The starting design was a 113-residue nanobody modelled against a bacterial GCN5 N-acetyltransferase. Every structure and binding outcome described here was computed, not measured.

Target sequence: MNRTIRELEPDDIDQIIAYFLEAKHEFLQGMGVNPNKLPDADSWKSLLNQDLNRPLPDKQFYYLIWELDNRPVGHSNINKIVFGQEAYMHLHLWQPQNRQTGHGVYFVNQSINKYFQTFNLQNLFCEPYALNPAPNKTLAKVGFELVKTYETTPGWLTFHQTVNQWVLSKENMPG

Starting nanobody: QVQLQESGGGLVQAGGSLRLSCAASGNTRIILAIGWYRQAPGKEREFVAAIYQKGVTEYADSVKGRFTISRDNAKNTVYLQMNSLKPEDTAVYYCASLDNGYWGQGTQVTVSS

Predicted starting complex, target first:
């Protein structure tokens, strides 16, 4: 099975949005998303298209598409980007049959390499919902360090929740 | 591409009220959620309140029950009604897009004892 990552293209945006808008509320809540905060598709598409045209130092988002046998199966993105310093990473496998198969560890490793290189990062953060076991297990396997567990509203689409803050430094990147 | 402009700050006595406005202009369709933040001298900026496209609202615990966020979509303006003001509410108040990082210039609120 051939596993690749690539940068977001305009034609990918509808699939990313559909992953959230077509998901069952239980799935969204399980990963810490508040379904009532989801914007309409056209507004969300306009946001992502505008950011695609920004130069790298000005990007607010950066998306990588995950592919199995040249078929898109998920994505990762970063936000809160401080070029040359840090960013916050997010991870999504779109279809249930591809989750918990070991593909996540591979895709996350490839994605972190791309993020560190492209944005010259020193630190990469990830703050999954503490009650969502899958991303927490994946981050540990990839080599992130758990720094703290605390309550916050970690993103604009999320509810107030307990999150685990994981950090990967440039020095500790898997080789 | 997007500009956010705060207004309505000023000096008010404890127990008083103020209403802040955040007017958005430019490509406002990319603004999916608007929040208010505040920063007192020597302190880190803190979240105050937010309103989302579907009308969901959120508040920091320190302001819940005293502050109300609302929106007029026709005017592309978000309001923060601040009641029962306390000296600890003294800060520069910023509006911001939660999703894409646009910030206003800030408006000073000073609550005297």
């Amino acid at each position: 099975m051939n596993r690749t990552i690539r940068e977001l293209e305009p034609d990918d945006i509808d699939q990313i949005i559909a992953y959230f808008l077509e998901a069952k509320h239980e799935f969204l809540q399980g990963m810490g998303v508040n379904p009532n905060k989801l914007p309409d598709a056209d507004s969300w598409k306009s946001l992502l298209n505008q950011d695609l045209n920004r130069p790298l130092p000005d990007k607010q988002f950066y998306y990588l598409i995950w592919e199995l046998d040249n078929r898109p199966v998920g994505h990762s993105n970063i936000n809160k980007i401080v070029f040359g310093q840090e960013a916050y990473m997010h991870l999504h496998l779109w279809q249930p049959q591809n989750r918990q198969t070991g593909h996540g560890v591979y895709f996350v490793n490839q994605s972190i390499n791309k993020y560190f290189q492209t944005f010259n990062l020193q630190n990469l953060f990830c703050e999954p919902y503490a009650l969502n076991p899958a991303p927490n297990k994946t981050l540990a396997k990839v080599g992130f360090e758990l720094v703290k567990t605390y309550e916050t509203t970690p993103g604009w689409l999320t509810f107030h929740q307990t999150v685990n803050q994981w950090v990967l430094s440039k020095e500790n990147m898997p080789g | 591409q997007v500009q956010l402009q705060e207004s309505g700050g000023g000096l008010v006595q404890a127990g008083g009220s103020l209403r802040l406005s955040c007017a958005a202009s430019g490509n406002t369709r990319i603004i999916l959620a608007i929040g208010w933040y505040r920063q007192a001298p020597g302190k880190e900026r803190e979240f105050v309140a937010a309103i989302y496209q579907k009308g969901v609202t959120e508040y920091a615990d320190s302001v819940k029950g005293r502050f109300t966020i609302s929106r007029d979509n026709a005017k592309n303006t978000v309001y923060l009604q601040m009641n029962s003001l306390k000296p600890e509410d003294t800060a520069v108040y910023y509006c911001a897009s939660l999703d894409n990082g646009y910030w206003g210039q800030g408006t000073q609120v000073t609550v005297s004892s």

Residues are numbered sequentially along each chain, not by an antibody scheme, and all swaps are in the nanobody.

CDR1 lay against a helical stretch of the target. Its Arg29 met target Ser46, Ile30 met Ser46 and Leu47, and Leu32 sat among Pro39, Ser43, Trp44, Leu47 and Trp156. In CDR2, Tyr52 rested against target Lys37 and Trp156, hydrogen bonding to the former and to the backbone of the latter. Binder Gln53 bonded to target Asp40 and Ser43, and binder Glu58 formed a salt bridge with target Lys37. In CDR3, Asp99 and Asn100 touched target Leu47, while Tyr102 hydrogen bonded to target Gln50 and Arg54. This design was the first running best.

## Variant 1

The Asp99Leu variant was predicted to bind about as well as the running best. In CDR3, the aspartate had lain against target Leu47 and Trp156, and the leucine kept only Trp156. Binder Tyr52 also lost its hydrogen bonds. A nonpolar side chain might seem to suit these neighbours, but it brought no net gain and was not kept.

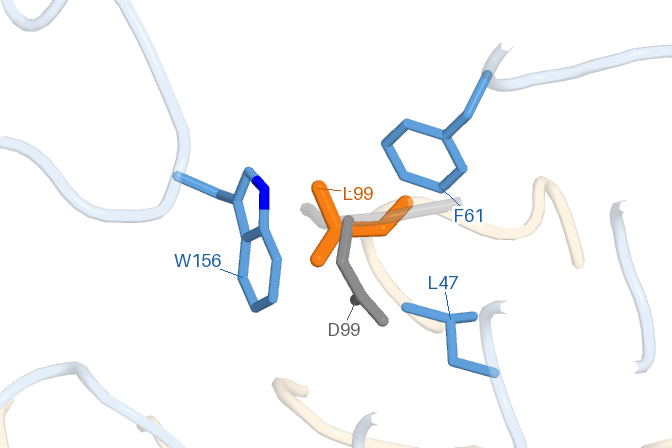
Asp99Leu beside target Leu47, Phe61 and Trp156, with the old side chain gray, the new one orange and target residues blue. Dashes in these pictures mark polar contacts in a single prediction; the text goes by what most predictions agree on, which may be fewer bonds.

## Variant 2

Relative to the running best, Val56Asp + Tyr102Ser made the predicted interaction much weaker. No reliable binding pose emerged. Val56 in CDR2 had leaned on target Asn36 and Lys37, and Tyr102 in CDR3 had bonded to target Gln50 and Arg54. The pair replaced a nonpolar contact with a charge and shortened a long side chain, and either could have mattered. Both were dropped.

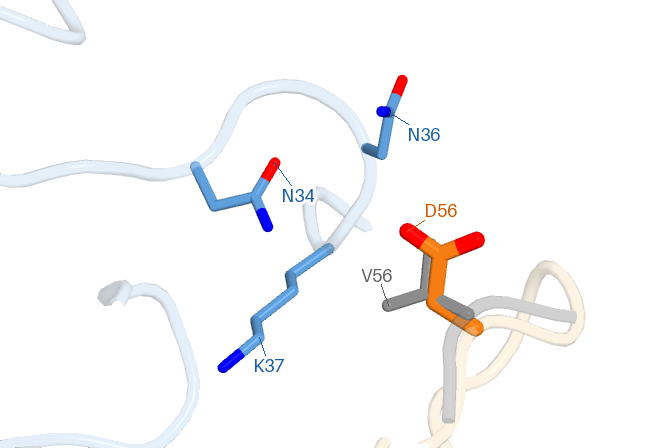
Val56Asp with target Asn34, Asn36 and Lys37.

## Variant 3

The effect of Tyr102Asn on computed binding was roughly neutral. The shorter side chain gave up the bonds to target Gln50 and Arg54 and only grazed Gln60. Binder Lys54 gained contact with target Asp40, while binder Leu32 left target Trp44 and Tyr52 lost its backbone bond. The hydrogen bonds of Tyr102 therefore seemed dispensable, though the running best stayed unchanged.

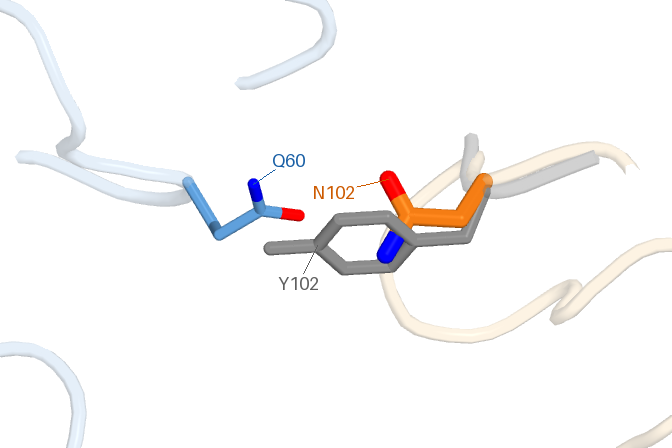
Tyr102Asn near target Gln60, with the old binder laid onto the new pose.

## Variant 4

With Tyr52Leu, the nanobody's modelled grip loosened greatly. The variant had no dependable pose and was discarded. Leucine is hydrophobic, but it lacks both the hydroxyl and the flat ring that tyrosine had presented to target Lys37 and Trp156. As a lone swap, it showed that the prediction depended heavily on this CDR2 position.

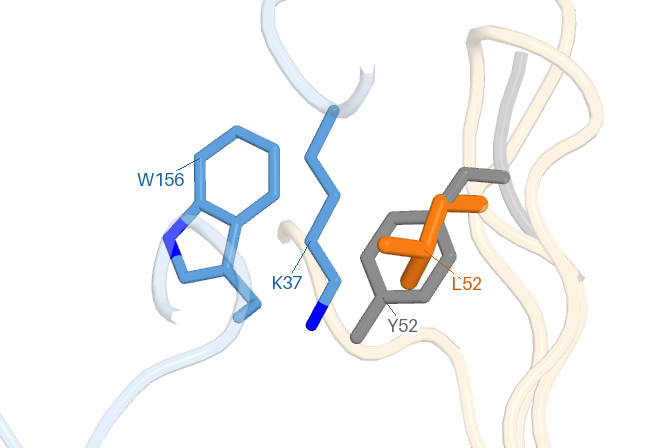
Tyr52Leu with target Lys37 and Trp156, the variant laid onto the earlier design's pose.

## Variant 5

Judged against the running best, Tyr52Trp + Lys54Tyr sharply diminished predicted binding. The nanobody could not be placed with confidence, and neither swap was kept. Tryptophan may have been too large for the tyrosine's place beside target Lys37 and Trp156. However, binder Lys54, which had only brushed target Pro35, Asn36 and Leu38, also became a bulky ring, so the cause remained open.

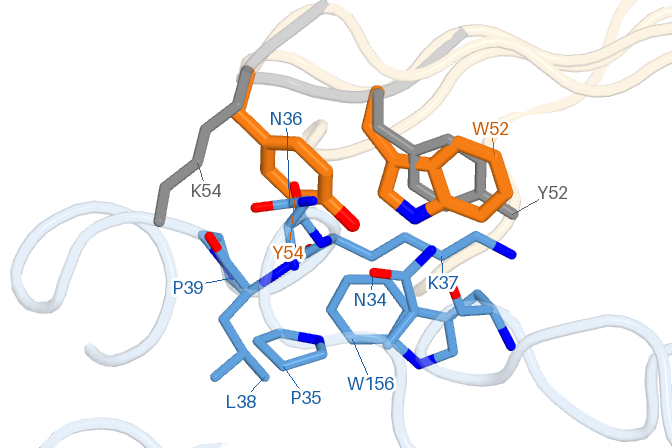
Tyr52Trp + Lys54Tyr with target Asn34 through Pro39 and Trp156, the variant laid onto the earlier design's pose.

## Variant 6

The Ile30Thr + Leu32Phe + Leu98Tyr + Tyr102Phe form was predicted to perform better than the running best. The biggest contact change was in CDR3, where Leu98 had hardly reached target Trp156 and Tyr98 now lay against Leu47, Phe61, Trp156 and Leu157. A broad ring plausibly suited this hydrophobic patch, although no swap was tested alone.

In CDR1, Thr30 retained target Ser46 and Leu47 and added Gln50, while Phe32 kept the leucine's neighbours except Trp156. Phe102 rested against target Arg54 without the former hydrogen bonds. Binder Ala33 and framework Tyr37 also came against target Trp156. All four swaps entered the running best.

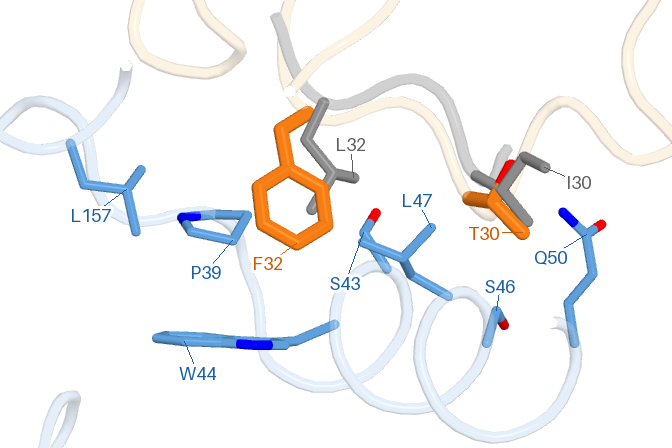
Leu32Phe and Ile30Thr with target Pro39, Ser43, Trp44, Ser46, Leu47, Gln50 and Leu157.

## Variant 7

The Asn27Ser + Thr30Tyr + Ile34Phe + Asp99Trp variant was a far worse binder than the running best in the prediction. It yielded no trustworthy pose and was set aside. Binder Asn27 had been bonding to target Gln50, and Asp99 had been touching target Phe61 and bonding to Asn79. Large rings replaced Asp99, the interface residue Thr30 and the marginal Ile34. Crowding was a plausible cause, but no single swap could be blamed.

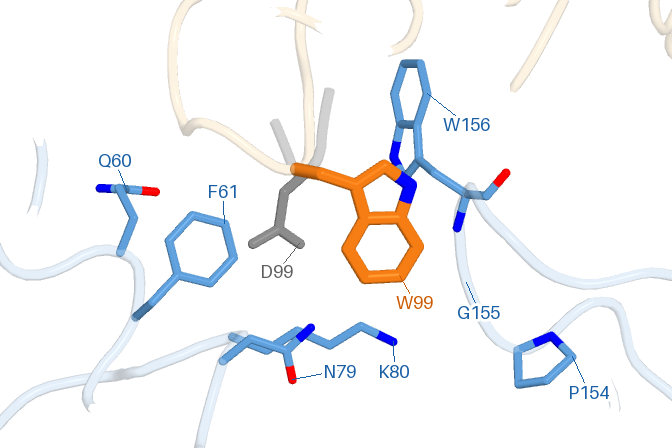
Asp99Trp among target Gln60, Phe61, Asn79, Lys80 and Pro154 through Trp156, the variant laid onto the earlier design's pose.

## Variant 8

Asp99Gly + Gly101Glu made the computed interaction stronger than that of the running best. Gly99 gave up the aspartate's bond to target Asn79 and only skimmed Leu47, Gln60 and Phe61. Glu101 bonded through its backbone to target Gln60, which the glycine had scarcely touched. Between them, Asn100 gained contact with target Leu47 and hydrogen bonds to Gln50 and Arg54, while Thr30 lost target Gln50 and Tyr98 lost Leu47. Moving the flexible glycine may have let CDR3 settle into a better shape. Both swaps were carried forward.

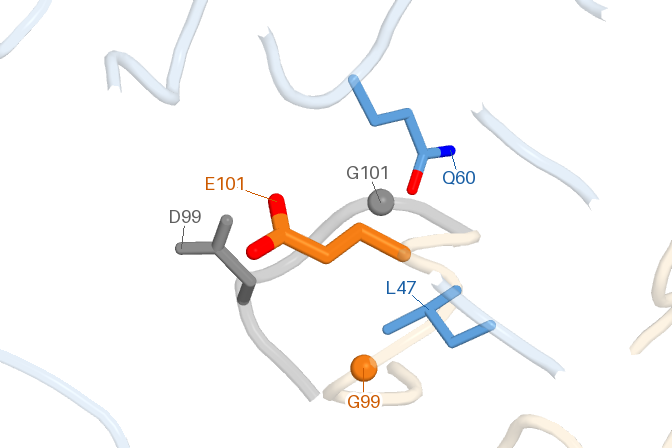
Asp99Gly + Gly101Glu near target Leu47 and Gln60, with the old binder laid onto the new pose.

## Variant 9

The predicted effect of Phe32Ser + Gly99Ala was a large reduction in binding. No convincing pose was found, and the pair was dropped. A small polar serine would probably leave empty the space that Phe32 had filled among target Pro39, Ser43, Trp44 and Leu47. Alanine might also have restricted the CDR3 backbone, and the two effects could not be separated.

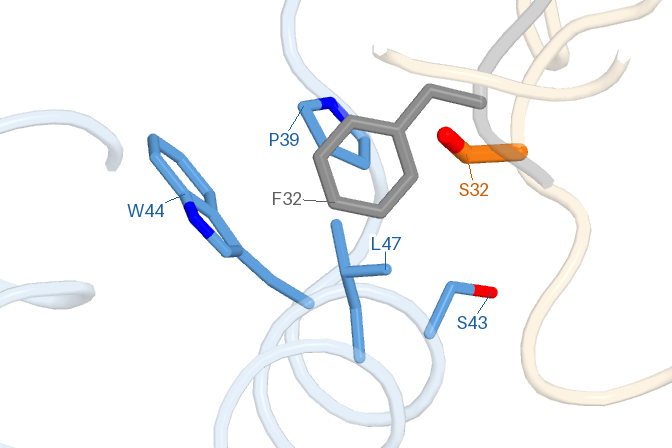
Phe32Ser with target Pro39, Ser43, Trp44 and Leu47.

## Variant 10

After Asn27Asp + Tyr52Asp + Tyr98Arg + Phe102Asn, the modelled grip was far looser. This variant also lacked a reliable pose and was not kept. Both tyrosines had lain against target Trp156, and charged replacements were probably poor partners for that ring. The other swaps altered Asn27, which had bonded to target Gln50, and Phe102, which had only grazed target Arg54 and Gln60.

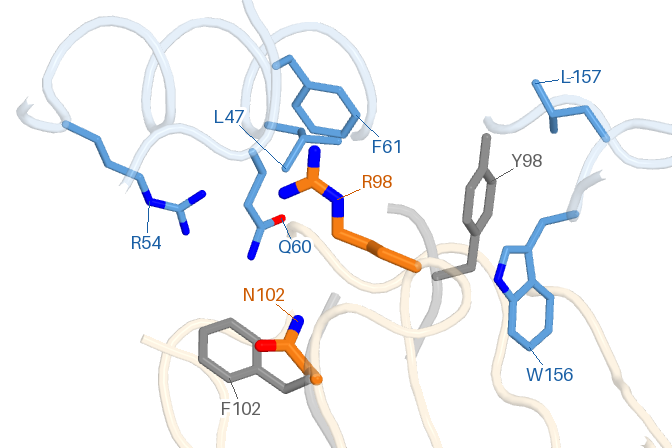
Tyr98Arg and Phe102Asn with target Leu47, Arg54, Gln60, Phe61, Trp156 and Leu157, the variant laid onto the earlier design's pose.

## Variant 11

Judged against the running best, Phe32Ile conferred greatly improved predicted binding. Isoleucine kept target Pro39, Ser43 and Leu47 but no longer reached Trp44. Binder Thr30 regained target Gln50, framework Gln1 joined it there, and Tyr98 took over from Asn100 against target Leu47. The compact, branched side chain may have let the surrounding loops seat more closely than the ring had. This single swap produced the new running best.

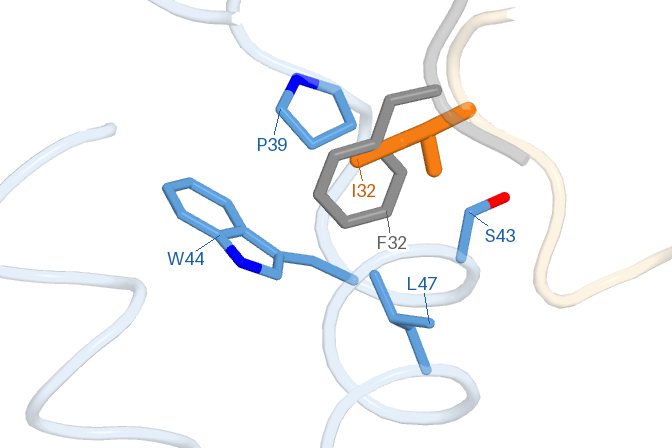
Phe32Ile with target Pro39, Ser43, Trp44 and Leu47.

## Variant 12

The Thr30Leu + Tyr52Leu + Lys54Val + Tyr98Met form was computed to perform far worse than the running best. Its pose was undetermined, and it was discarded. It lost both tyrosine rings around target Trp156 and changed the residues facing target Ser46, Leu47 and Gln50 (Thr30) and Asn36 (Lys54). Tyr52Leu had been very damaging alone, so little could be inferred about the others.

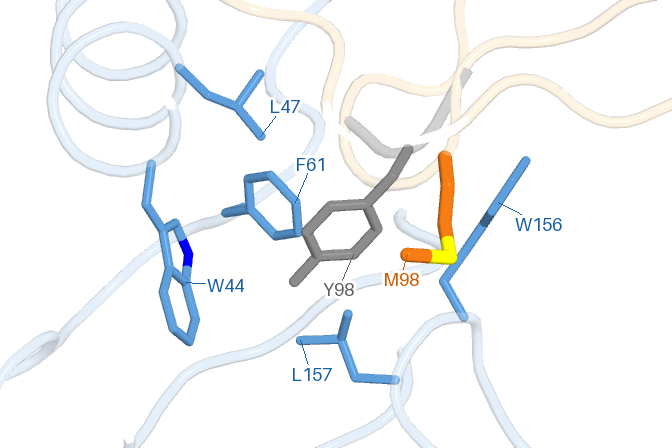
Tyr98Met with target Trp44, Leu47, Phe61, Trp156 and Leu157, the variant laid onto the earlier design's pose.

## Variant 13

The Ile32Met + Tyr52Leu variant was predicted to be a much poorer binder than the running best. Again no pose could be trusted, and the swaps were dropped. Methionine put a longer, flexible chain where isoleucine had met target Pro39, Ser43 and Leu47. Losing the ring beside target Lys37 and Trp156 could have explained the whole result, leaving methionine's own effect unknown.

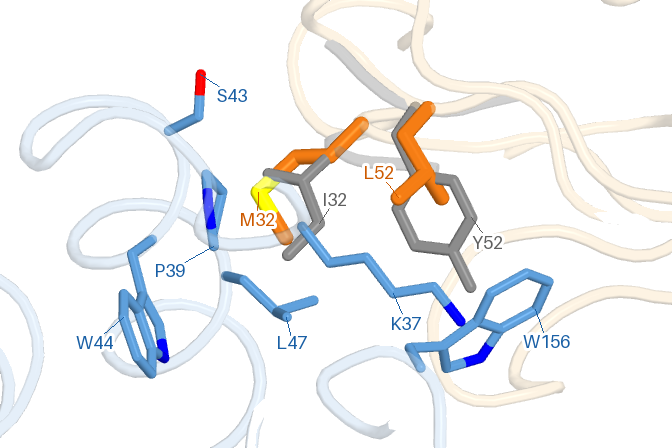
Ile32Met + Tyr52Leu with target Lys37, Pro39, Ser43, Trp44, Leu47 and Trp156.

## Variant 14

Tyr52Phe + Ala96Glu left the modelled interaction neither clearly stronger nor weaker. Phe52 stayed against target Lys37 and Trp156 without the backbone hydrogen bond, and Glu96 in CDR3, like the alanine, only grazed target Trp156. Binder Arg29 gained target Ser46, while Gln1 lost target Gln50. Set beside the leucine result, this suggested that the ring at 52 mattered more than its hydroxyl. The running best was retained.

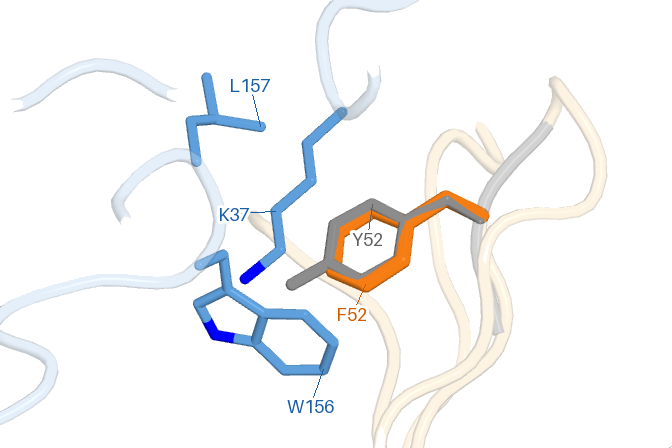
Tyr52Phe with target Lys37, Trp156 and Leu157.

## Variant 15

The effect of Ile32Phe + Ser97Asp on computed binding was a steep reduction. Phe32 touched the same target residues as isoleucine, Asp97 in CDR3 stayed at the fringe of target Trp156, and only Gln1's contact with target Gln50 was lost. These contacts did not explain the drop. Undoing the favorable Phe32Ile swap probably contributed, though the new charge may have too. Neither was kept.

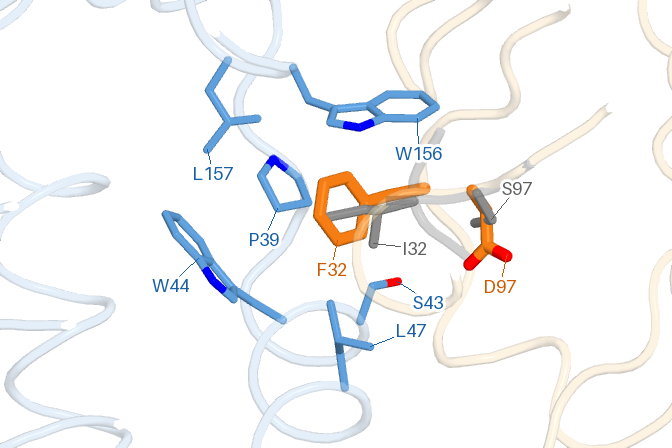
Ile32Phe + Ser97Asp with target Pro39, Ser43, Trp44, Leu47, Trp156 and Leu157.

## Variant 16

With Ile34Trp + Gly99Met, the predicted grip slackened considerably. Met99 reached target Phe61 and Trp156 but lacked the backbone bond that Gly99 had by then formed with target Arg54. Trp34 made no consistent target contact, where isoleucine had brushed Trp156. Binder Ile32 gained target Trp156, but Ala33 and Tyr37 lost it. The added bulk may have disturbed the fit around that tryptophan, and the pair was dropped.

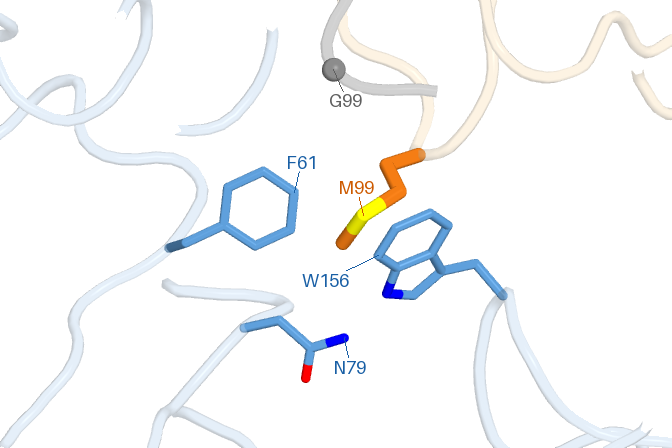
Gly99Met with target Phe61, Asn79 and Trp156, the old binder laid onto the new pose.

## Variant 17

Judged against the running best, Thr30Leu + Tyr52His greatly diminished expected binding. Leu30 kept target Ser46 and Gln50 but lost Leu47. His52 still lay against target Lys37 and Trp156, without the backbone bond. Binder Tyr98 also slipped off target Leu47 and Phe61. Poorer coverage of the hydrophobic patch, or the smaller and more polar ring at 52, could have been responsible. Neither swap was kept.

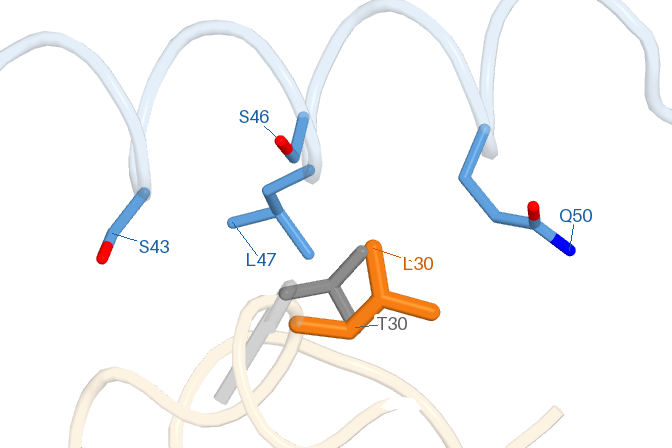
Thr30Leu with target Ser43, Ser46, Leu47 and Gln50.

## The overall best design

The best design was variant 11, which differed from the start by Ile30Thr + Leu32Ile + Leu98Tyr + Asp99Gly + Gly101Glu + Tyr102Phe. It was predicted to bind far better than the start, with a confidently modelled interface.

Final nanobody: QVQLQESGGGLVQAGGSLRLSCAASGNTRTIIAIGWYRQAPGKEREFVAAIYQKGVTEYADSVKGRFTISRDNAKNTVYLQMNSLKPEDTAVYYCASYGNEFWGQGTQVTVSS

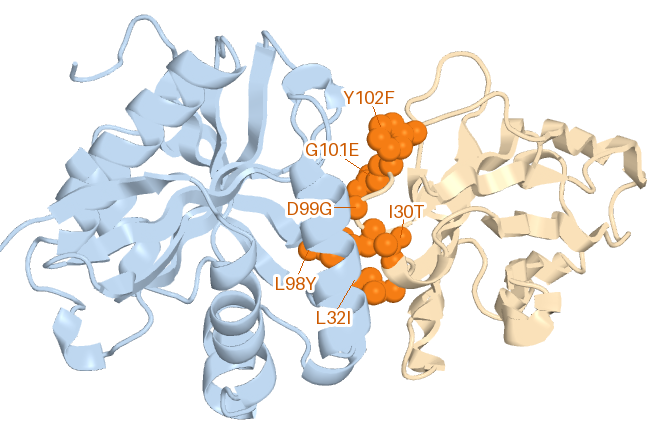
The whole final complex, with the target pale blue, the binder pale orange and the side chains that differ from the start as orange spheres.

## What the predictions favored

The predictions favored a binder that covered target Leu47 and surrounded target Trp156. Binder position 52 did best with tyrosine or phenylalanine against target Lys37 and Trp156. At 32, isoleucine was much preferred to phenylalanine beside target Pro39, Ser43 and Leu47. Tyr98 spanned the target's Leu47, Phe61, Trp156 and Leu157, and the small Thr30 fitted along the helix, though both arrived in a group of swaps.

Polar contacts ringed this core. Binder Gln53 bonded to target Asp40 and Ser43, and Glu58 paired with target Lys37. With glycine at 99 and glutamate at 101, CDR3 bonded to target Gln50, Arg54, Gln60 and Trp156. Position 102 appeared more forgiving.

The clearest thing to avoid was leucine at 52. Predictions were also poor for tryptophan, histidine or aspartate there, serine at 32, loss of the ring at 98, large rings at 30 or 34, and replacement of Gly99, although each of these was seen only alongside other swaps.